# Designing an antibody Fv against a Penicillium EthD domain-containing protein

The target is an EthD domain-containing protein from Penicillium: MPEAKKLVRVTVVLYRNPALTEDEFHRYWSEVHGPLVRGWLARHGIVKYTQNHTPSKLRQIMSQMNWQNDAVNFDDADGTGEVWMESLESFGAATKDPYYIEKVVPDEKYLLDVSRIRMSIGYEEHHVEEGMVRES

The starting Fv, numbered sequentially along each chain, is: VH: QVQLVQSGAEVKKPGASVKVSCKASGYTDYRNVIHWVRQAPGQGLEYMGWISTYSDQTNYAQKFQGRVTMTRDTSISTVYMEVRRLRSDDTAVYYCATLFFHHHVWGQGTLVTVSS VL: DIVMTQSPSSLSASVGDRVTITCRASQNIDIALHWYQHEPGKAPKLLIYATSRRKGGVTSRFSGSGSGTDFTLTISTLQPEDFATYYCLQDGESTHTFGGGTKVDIK

The two are predicted to dock like this:
């Protein structure tokens, strides 16, 4: 089997639309937005898509721990979406699908404060996986 | 509040073209689209396609590809839907609509009658 | 284009009856199935979106269920104002498709 250790990962940091309560945001993202985008992502070669939900209760737990580094800052993002692909051509193809303009963009505008979206692009190195130490 | 106001009823002969207008007001969201749907007498709703409110990007249902053209005039917040080479079975009420769940609005409909 | 098969094409029911309408998609559309109510002389009205989510202002006697290819609209207790034609709409891809419609007549 080919090794898949060079997947590209895109991370999108999300802040909820201020018109939505926290509960409305997390339910809608999971139950409506996820299903709306997952078929589109899959048909354009996205290998994996995850939603990391970061409600204020979880953020508060982390901020209250005793940190040795007193300069630690905790982001107030409501979540992160992540997608993995073999090349950025998949990302480009997805955004050229008319489905993106017609369905995805309006739903993002409803769900998110789009002015605060941040994106990063990178790759993973797995040093511990499933509780097992890994060599690169 | 979004409102969609369509042009008035039209009577056309087979082979002619018709161009229906749909003027949007109160709609300010970028990257949204106007959809067109028709209903012939005694028939169900039939989806035709969409046009973007911010570009000339369009997408047509297969049945209408090649016969329907959608255009826009951003200066007056208006989109147009033109059906060419009309046939008697193109007689229908034509609707423009926003079909986004949270901004869901239909125009009042435009009756197009195609008769010889 | 995805074909939507809606059944029944018509039905008669009494006030108070439970009414069930189904749509089947020719391919998997996940939850991208929406239900409309259409009365002659009026614009179509969205009742249910994303399979099961009720549009604001829609009475709770309307509910939707299903996923993938098989979907159901249920009216739990039919009222005189529910006398209309009902359509499913799929938007799992950019080209949408309506079901053939179900005319609900009150006996």
């Amino acid at each position: 089997m080919p090794e898949a250790k060079k997947l590209v990962r895109v991370t999108v940091v999300l802040y909820r639309n201020p018109a939505l309560t926290e509960d409305e945001f997390h339910r809608y993202w999971s139950e409506v937005h996820g299903p709306l985008v997952r078929g589109w992502l899959a048909r354009h070669g996205i290998v994996k898509y995850t939603q990391n939900h970061t409600p204020s209760k979880l953020r508060q737990i982390m901020s209250q721990m005793n940190w040795q580094n007193d300069a630690v800052n905790f982001d107030d993002a409501d979540g992160t979406g992540e997608v993995w692909m073999e090349s950025l051509e998949s990302f480009g193809a997805a955004t050229k699908d008319p489905y993106y303009i017609e369905k995805v963009v309006p739903d993002e505008k409803y769900l998110l404060d789009v002015s605060r979206i941040r994106m990063s692009i990178g790759y993973e190195e797995h040093h511990v996986e499933e509780g097992m130490v890994r060599e690169s | 509040q979004v409102q969609l106001v369509q042009s008035g009823a039209e009577v056309k002969k087979p082979g002619a073209s018709v161009k229906v207008s749909c003027k949007a007001s109160g709609y300010t969201d970028y990257r949204n689209v106007i959809h067109w749907v028709r209903q012939a007498p005694g028939q169900g709703l039939e989806y035709m396609g969409w046009i973007s409110t911010y570009s000339d990007q369009t997408n047509y249902a297969q049945k209408f590809q090649g016969r329907v053209t959608m255009t826009r005039d951003t200066s007056i917040s208006t989109v147009y839907m033109e059906v060419r080479r009309l046939r008697s079975d193109d007689t229908a009420v034509y609707y423009c609509a926003t079909l986004f769940f949270h901004h869901h609005v239909w125009g009042q409909g435009t009756l197009v009658t195609v008769s010889s | 284009d995805i074909v939507m098969t809606q059944s029944p094409s018509s039905l008669s029911a009494s006030v108070g009856d439970r009414v069930t309408i189904t749509c089947r998609a020719s391919q998997n559309i996940d939850i991208a199935l929406h239900w409309y109510q259409h009365e002659p002389g009026k614009a179509p009205k969205l009742l249910i979106y994303a399979t099961s989510r009720r549009k604001g202002g829609v009475t709770s006697r309307f509910s939707g269920s299903g996923s993938g290819t098989d979907f159901t609209l249920t009216i739990s207790t039919l009222q005189p104002e529910d006398f209309a034609t009902y359509y499913c709409l799929q938007d799992g891809e950019s080209t949408h498709t309506f079901g053939g419609g179900t005319k609900v007549d009150i006996k």

Every structure and every effect on binding described here is a computer prediction, not a measurement.

## Mutant 1

What do light R53P and light D91G do to the starting design, the first incumbent?

Predicted affinity falls sharply. In the incumbent, light R53 in CDR-L2 forms a salt bridge with target E31 and rests on V32, while light D91 in CDR-L3 pairs with target K103. The mutant has no reliable docked position. Both charge pairs are removed at once, so neither edit can be blamed alone.

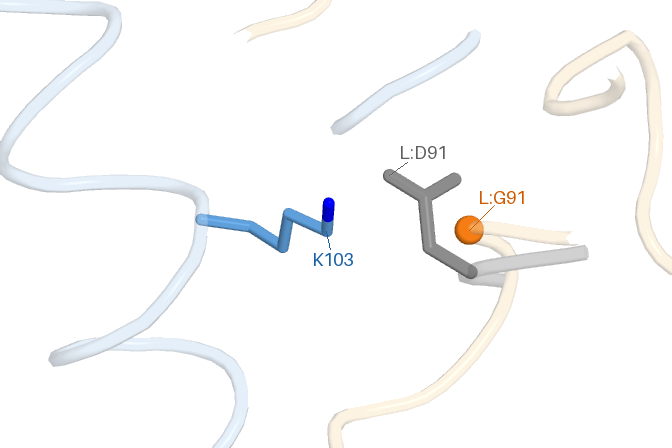
Light D91G beside target K103, with the old side chain gray, the new one orange and the target's residues blue. In every panel, a dashed line is a polar contact in that particular model; the text follows the consensus of the predictions, so the two can differ.

## Mutant 2

How does heavy F100H fare together with light D91E?

Predicted affinity holds about level, and the incumbent stays. Heavy F100 in CDR-H3 lies against target P106, D107 and Y110; histidine gives up Y110 but reaches K103 and hydrogen-bonds to D107. Light E91 keeps the salt bridge to target K103. Elsewhere, heavy Y54 gains contacts while heavy D29 loses its bridge to target K109, so gains and losses may cancel.

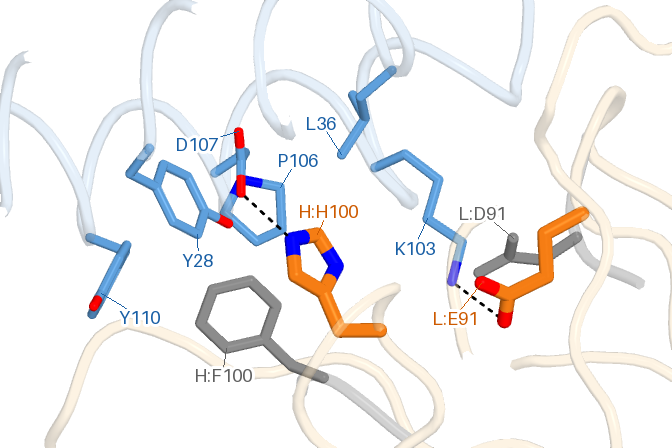
Heavy F100H and light D91E with target Y28, L36, K103, P106, D107 and Y110.

## Mutant 3

What follows from heavy F101P, in CDR-H3?

The modelled interface improves, and this mutant becomes the incumbent. The phenylalanine only grazes target Y28 and K103, and proline makes no lasting contact, so the contacts do not explain the gain. Proline may stiffen the loop between heavy F100 and H102, which both engage the target.

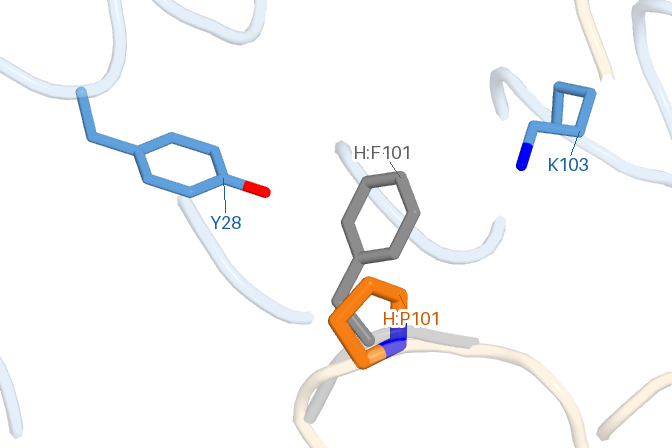
Heavy F101P near target Y28 and K103.

## Mutant 4

How does the interface respond to light G92Y, in CDR-L3?

Predicted affinity rises, and the edit is carried forward. Glycine just brushes target R43 and Y99, whereas tyrosine settles against target G39. A helical glycine leaves an exposed patch that a flat ring can cover, which plausibly helps. Heavy Q57 also comes to rest on target I101.

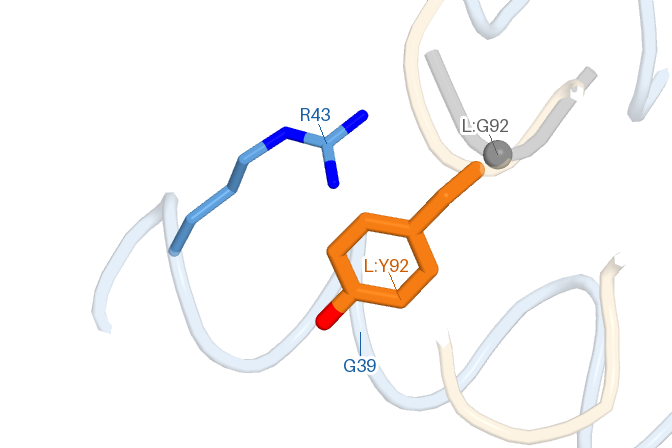
Light G92Y with target G39 and R43.

## Mutant 5

What happens when heavy N59S is combined with light Y92L?

The modelled interface deteriorates, so both are dropped. Heavy N59 in CDR-H2 touches target P98, which the shorter serine no longer holds. Light L92 leaves target G39 and only skims Y99. Contacts from heavy Q57 to target I101 and light H96 to target E102 also go. Lost packing is a likely cause, but it cannot be assigned to either edit.

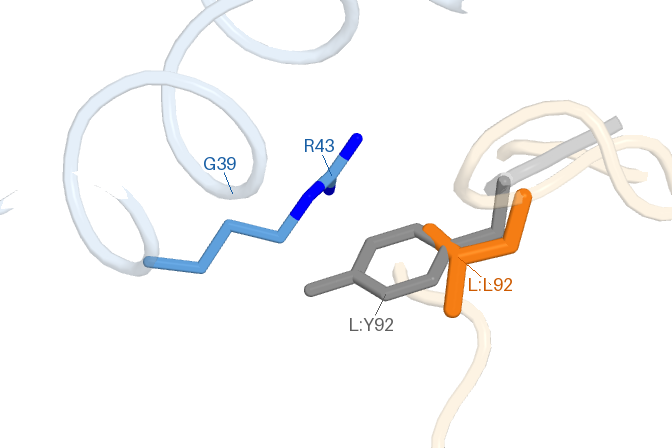
Light Y92L with target G39 and R43.

## Mutant 6

Where do light Y49M and light D91E leave the design?

Predicted affinity drops steeply, and the incumbent stands. Light Y49, a framework residue, has only a faint contact with target Y28, and methionine has no stable one. Light E91 still pairs with target K103, but its longer side chain brings negative charge near target E102, and light Y92 leaves target G39. Repulsion may contribute, though D91E is tolerated in mutant 2, with a different partner edit and an earlier incumbent.

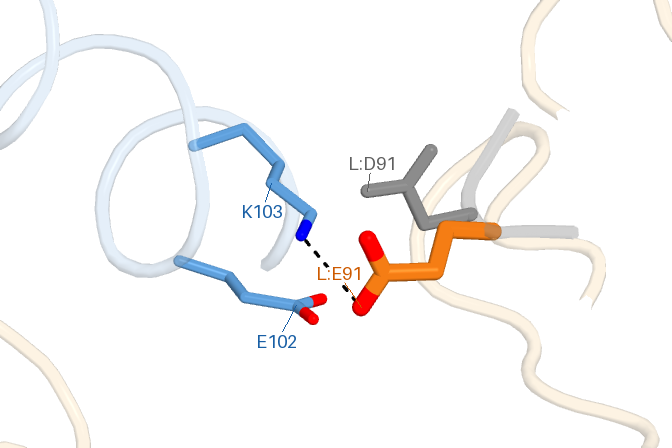
Light D91E with target E102 and K103.

## Mutant 7

What is the effect of light Y92F?

The modelled interface is about as good as before, and tyrosine stays. Without the hydroxyl, the ring slips off target G39 and only grazes R43 and Y99. That particular contact therefore seems dispensable, and the earlier gain may owe more to having an aromatic ring in place of glycine.

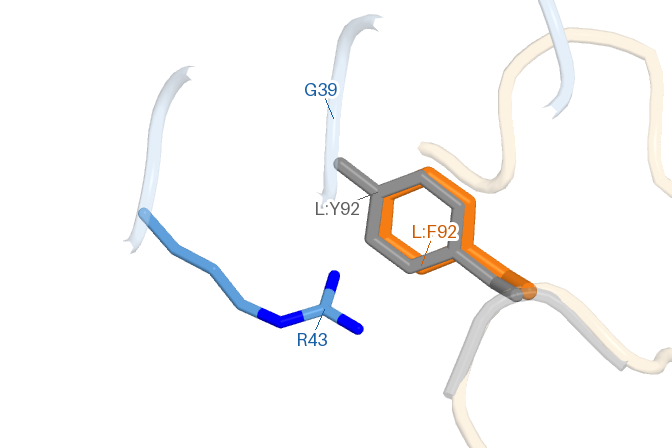
Light Y92F with target G39 and R43.

## Mutant 8

How does light R53T compare with the incumbent?

Predicted affinity hardly moves, and the edit is not kept. Threonine loses arginine's salt bridge to target E31 and retains only a slight touch on V32. The bridge apparently adds little, perhaps because water competes for both charges.

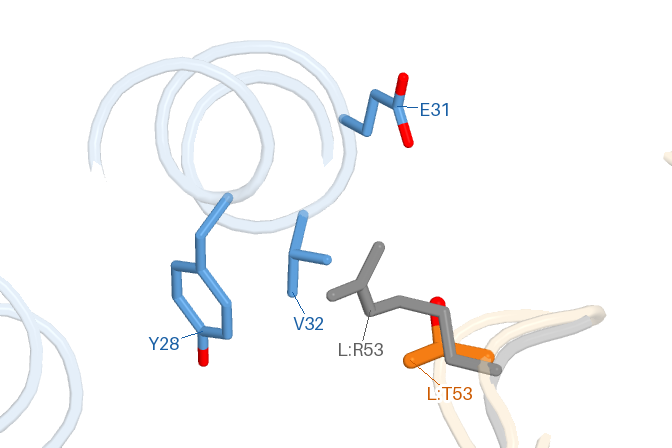
Light R53T with target Y28, E31 and V32.

## Mutant 9

What comes of light S94N, in CDR-L3?

There is no clear change in predicted affinity, so serine remains. It sits against target P98 and hydrogen-bonds to E102; asparagine instead bonds to target D97 and the backbone of Y99, and leans on Y99. Light E93 gains a salt bridge to target R43, while light Y92 and H96 lose packing. This looks like an even trade.

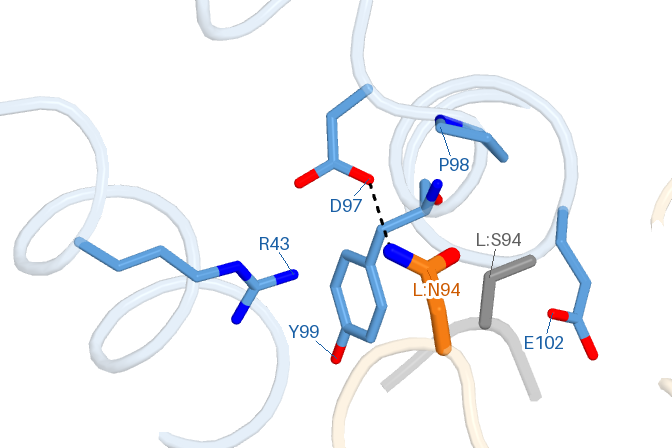
Light S94N with target R43, D97, P98, Y99 and E102.

## Mutant 10

What does heavy N59Y do?

The modelled interface neither improves nor deteriorates appreciably, and the incumbent is retained. Despite its size, tyrosine makes no steady contact where asparagine touches target P98. Heavy Q57 shifts from target I101 onto P98, possibly compensating. The contact from heavy N59 appears not to be essential.

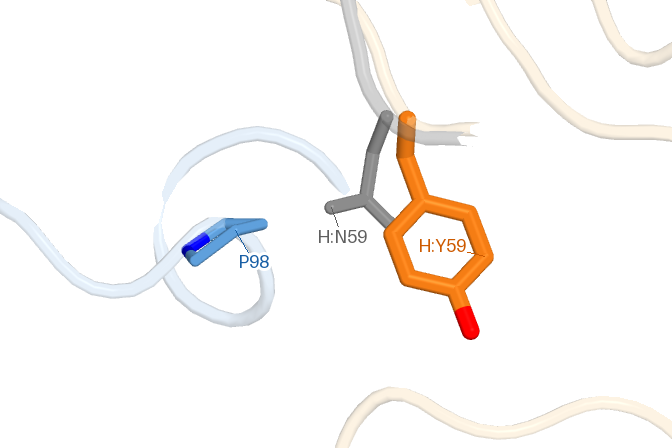
Heavy N59Y near target P98.

## Mutant 11

How does the design take light A50E, in CDR-L2?

Predicted affinity stays much the same, and alanine is kept. Glutamate turns a glancing contact with target V32 into firm packing, and light Y92 and S94 gain hydrogen bonds. An unpaired charge beside a hydrophobic valine may cost as much as these contacts return.

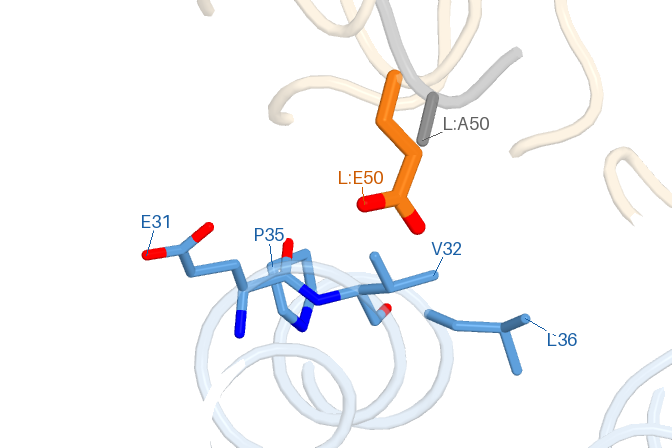
Light A50E with target E31, V32, P35 and L36.

## Mutant 12

What results from heavy F100Y?

The edit leaves predicted affinity essentially unchanged and is not adopted. Tyrosine preserves the ring's packing on target P106, D107 and Y110, and adds hydrogen bonds to D107 and the P106 backbone. However, heavy W50 and Q57 lose target I101, and light S94 loses target P98, which may offset the new bonds.

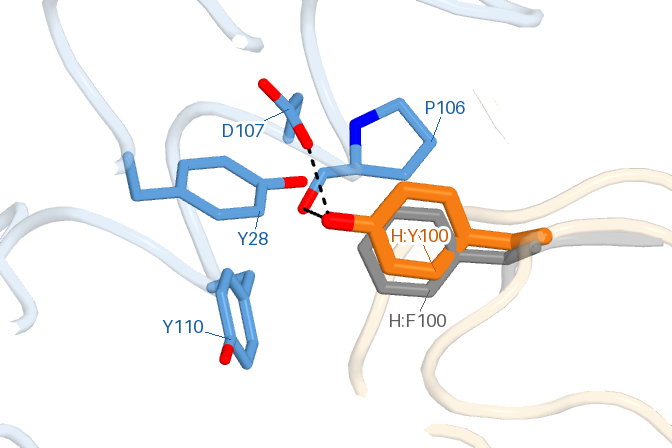
Heavy F100Y with target Y28, P106, D107 and Y110.

## Mutant 13

What do heavy N59G and light S94R do together?

The modelled interface deteriorates badly, and both are discarded. Both positions lose target P98, and light R94 lies against target Y99 without serine's hydrogen bond to E102. The whole Fv shifts, with heavy H35 and W50 also losing contacts to target E102. Arginine may be too bulky here, but the glycine's share is unknown.

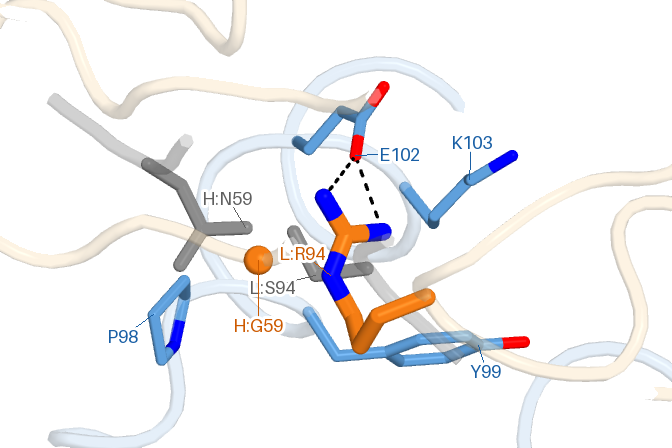
Light S94R and heavy N59G with target P98, Y99, E102 and K103.

## Mutant 14

How does light D30Q, in CDR-L1, turn out?

Predicted affinity falls a long way, so aspartate stays. Its salt bridge with target R38 becomes a hydrogen bond from neutral glutamine. No other contact is lost, which suggests that the charge pairing matters and a polar stand-in is not enough.

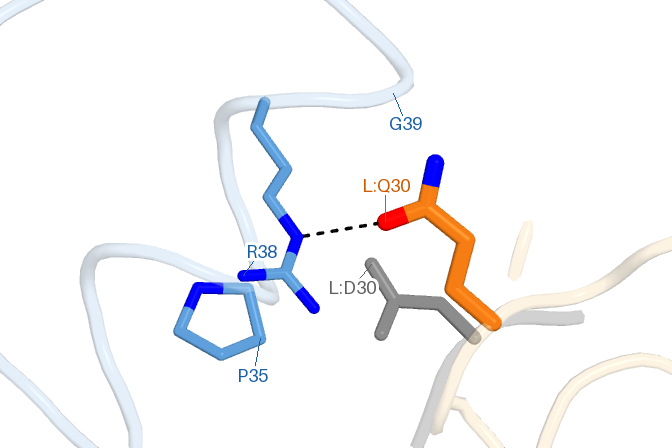
Light D30Q with target P35, R38 and G39.

## Mutant 15

What happens with heavy Q57A and light R53H?

The modelled interface improves, and the incumbent now carries both. Heavy A57 in CDR-H2 keeps glutamine's contact with target I101, using a small nonpolar side chain. Light H53 swaps the salt bridge to target E31 for a hydrogen bond and packs against both E31 and V32. Heavy Y54 also reaches target V105, and light Y49 reaches V32. Snugger packing may explain the gain, though neither edit is tested alone.

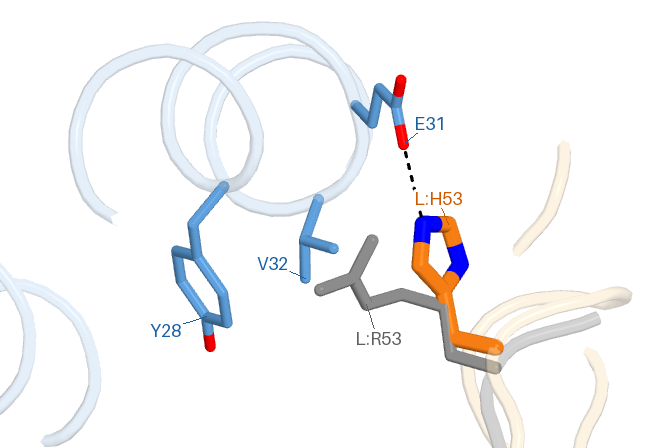
Light R53H with target Y28, E31 and V32.

## Mutant 16

What difference does light A32L make, in CDR-L1?

Very little changes in predicted affinity, and the incumbent stays. Alanine has no lasting contact, while leucine reaches the hydrophobic target residues P35 and L36. Meanwhile heavy F100 loses target P106, and heavy H102 loses its hydrogen bond to target Y28. Extra bulk here may loosen CDR-H3's hold.

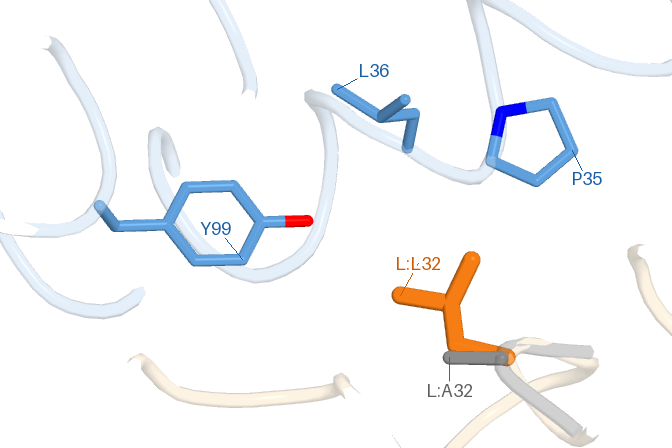
Light A32L with target P35, L36 and Y99.

## Mutant 17

What is the outcome of light D91A?

Predicted affinity falls, and aspartate is retained. Alanine cannot form the salt bridge to target K103 and only brushes K103 and Y99. Heavy N59, heavy H102 and light Y92 lose contacts too. This single edit suggests that the charge pair helps seat the Fv, and its loss may be part of mutant 1's decline.

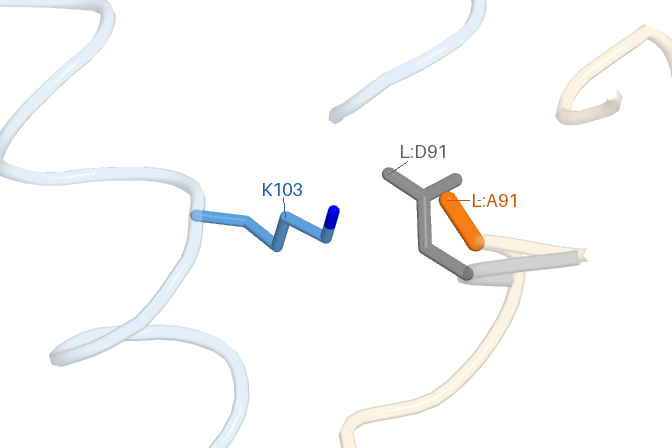
Light D91A beside target K103.

## What the target wants from a binder

The best design overall is mutant 15, carrying heavy Q57A and F101P with light R53H and G92Y. Its predicted affinity is far above the starting design's, and its interface is modelled with confidence.

Its sequence is: VH: QVQLVQSGAEVKKPGASVKVSCKASGYTDYRNVIHWVRQAPGQGLEYMGWISTYSDATNYAQKFQGRVTMTRDTSISTVYMEVRRLRSDDTAVYYCATLFPHHHVWGQGTLVTVSS VL: DIVMTQSPSSLSASVGDRVTITCRASQNIDIALHWYQHEPGKAPKLLIYATSHRKGGVTSRFSGSGSGTDFTLTISTLQPEDFATYYCLQDYESTHTFGGGTKVDIK

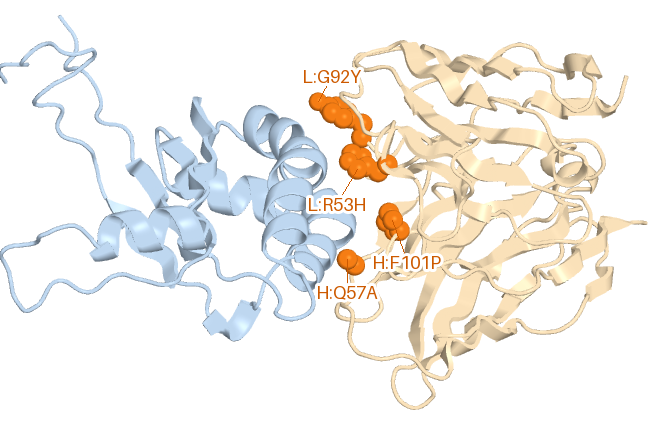
The final complex, with the target pale blue, the binder pale orange and the side chains that differ from the start as orange spheres.

On this helical site, the predictions favor acidic side chains facing target R38 and K103, supplied by aspartates at light 30 and 91. Target E31 seems not to need an opposite charge: threonine is tolerated at light 53, and the best design has histidine there.

Rings provide much of the modelled packing. Heavy F100 covers target P106, D107 and Y110, and tyrosine serves about as well. Heavy H102 meets target Y28 and Y110, while heavy W50 and Y54 span target P98, I101, E102 and V105. Target E102 takes hydrogen bonds from heavy W50, light S94 and light H96. The predictions also favor an aromatic residue at light 92 and proline at heavy 101, and they accommodate alanine at heavy 57.

They argue against neutralizing light D30 or D91. More tentatively, since the evidence comes from paired edits, they disfavor arginine at light 94, proline at light 53 and a longer acid at light 91 that strays toward target E102. Added contacts alone often bring no predicted gain, especially when existing ones are displaced.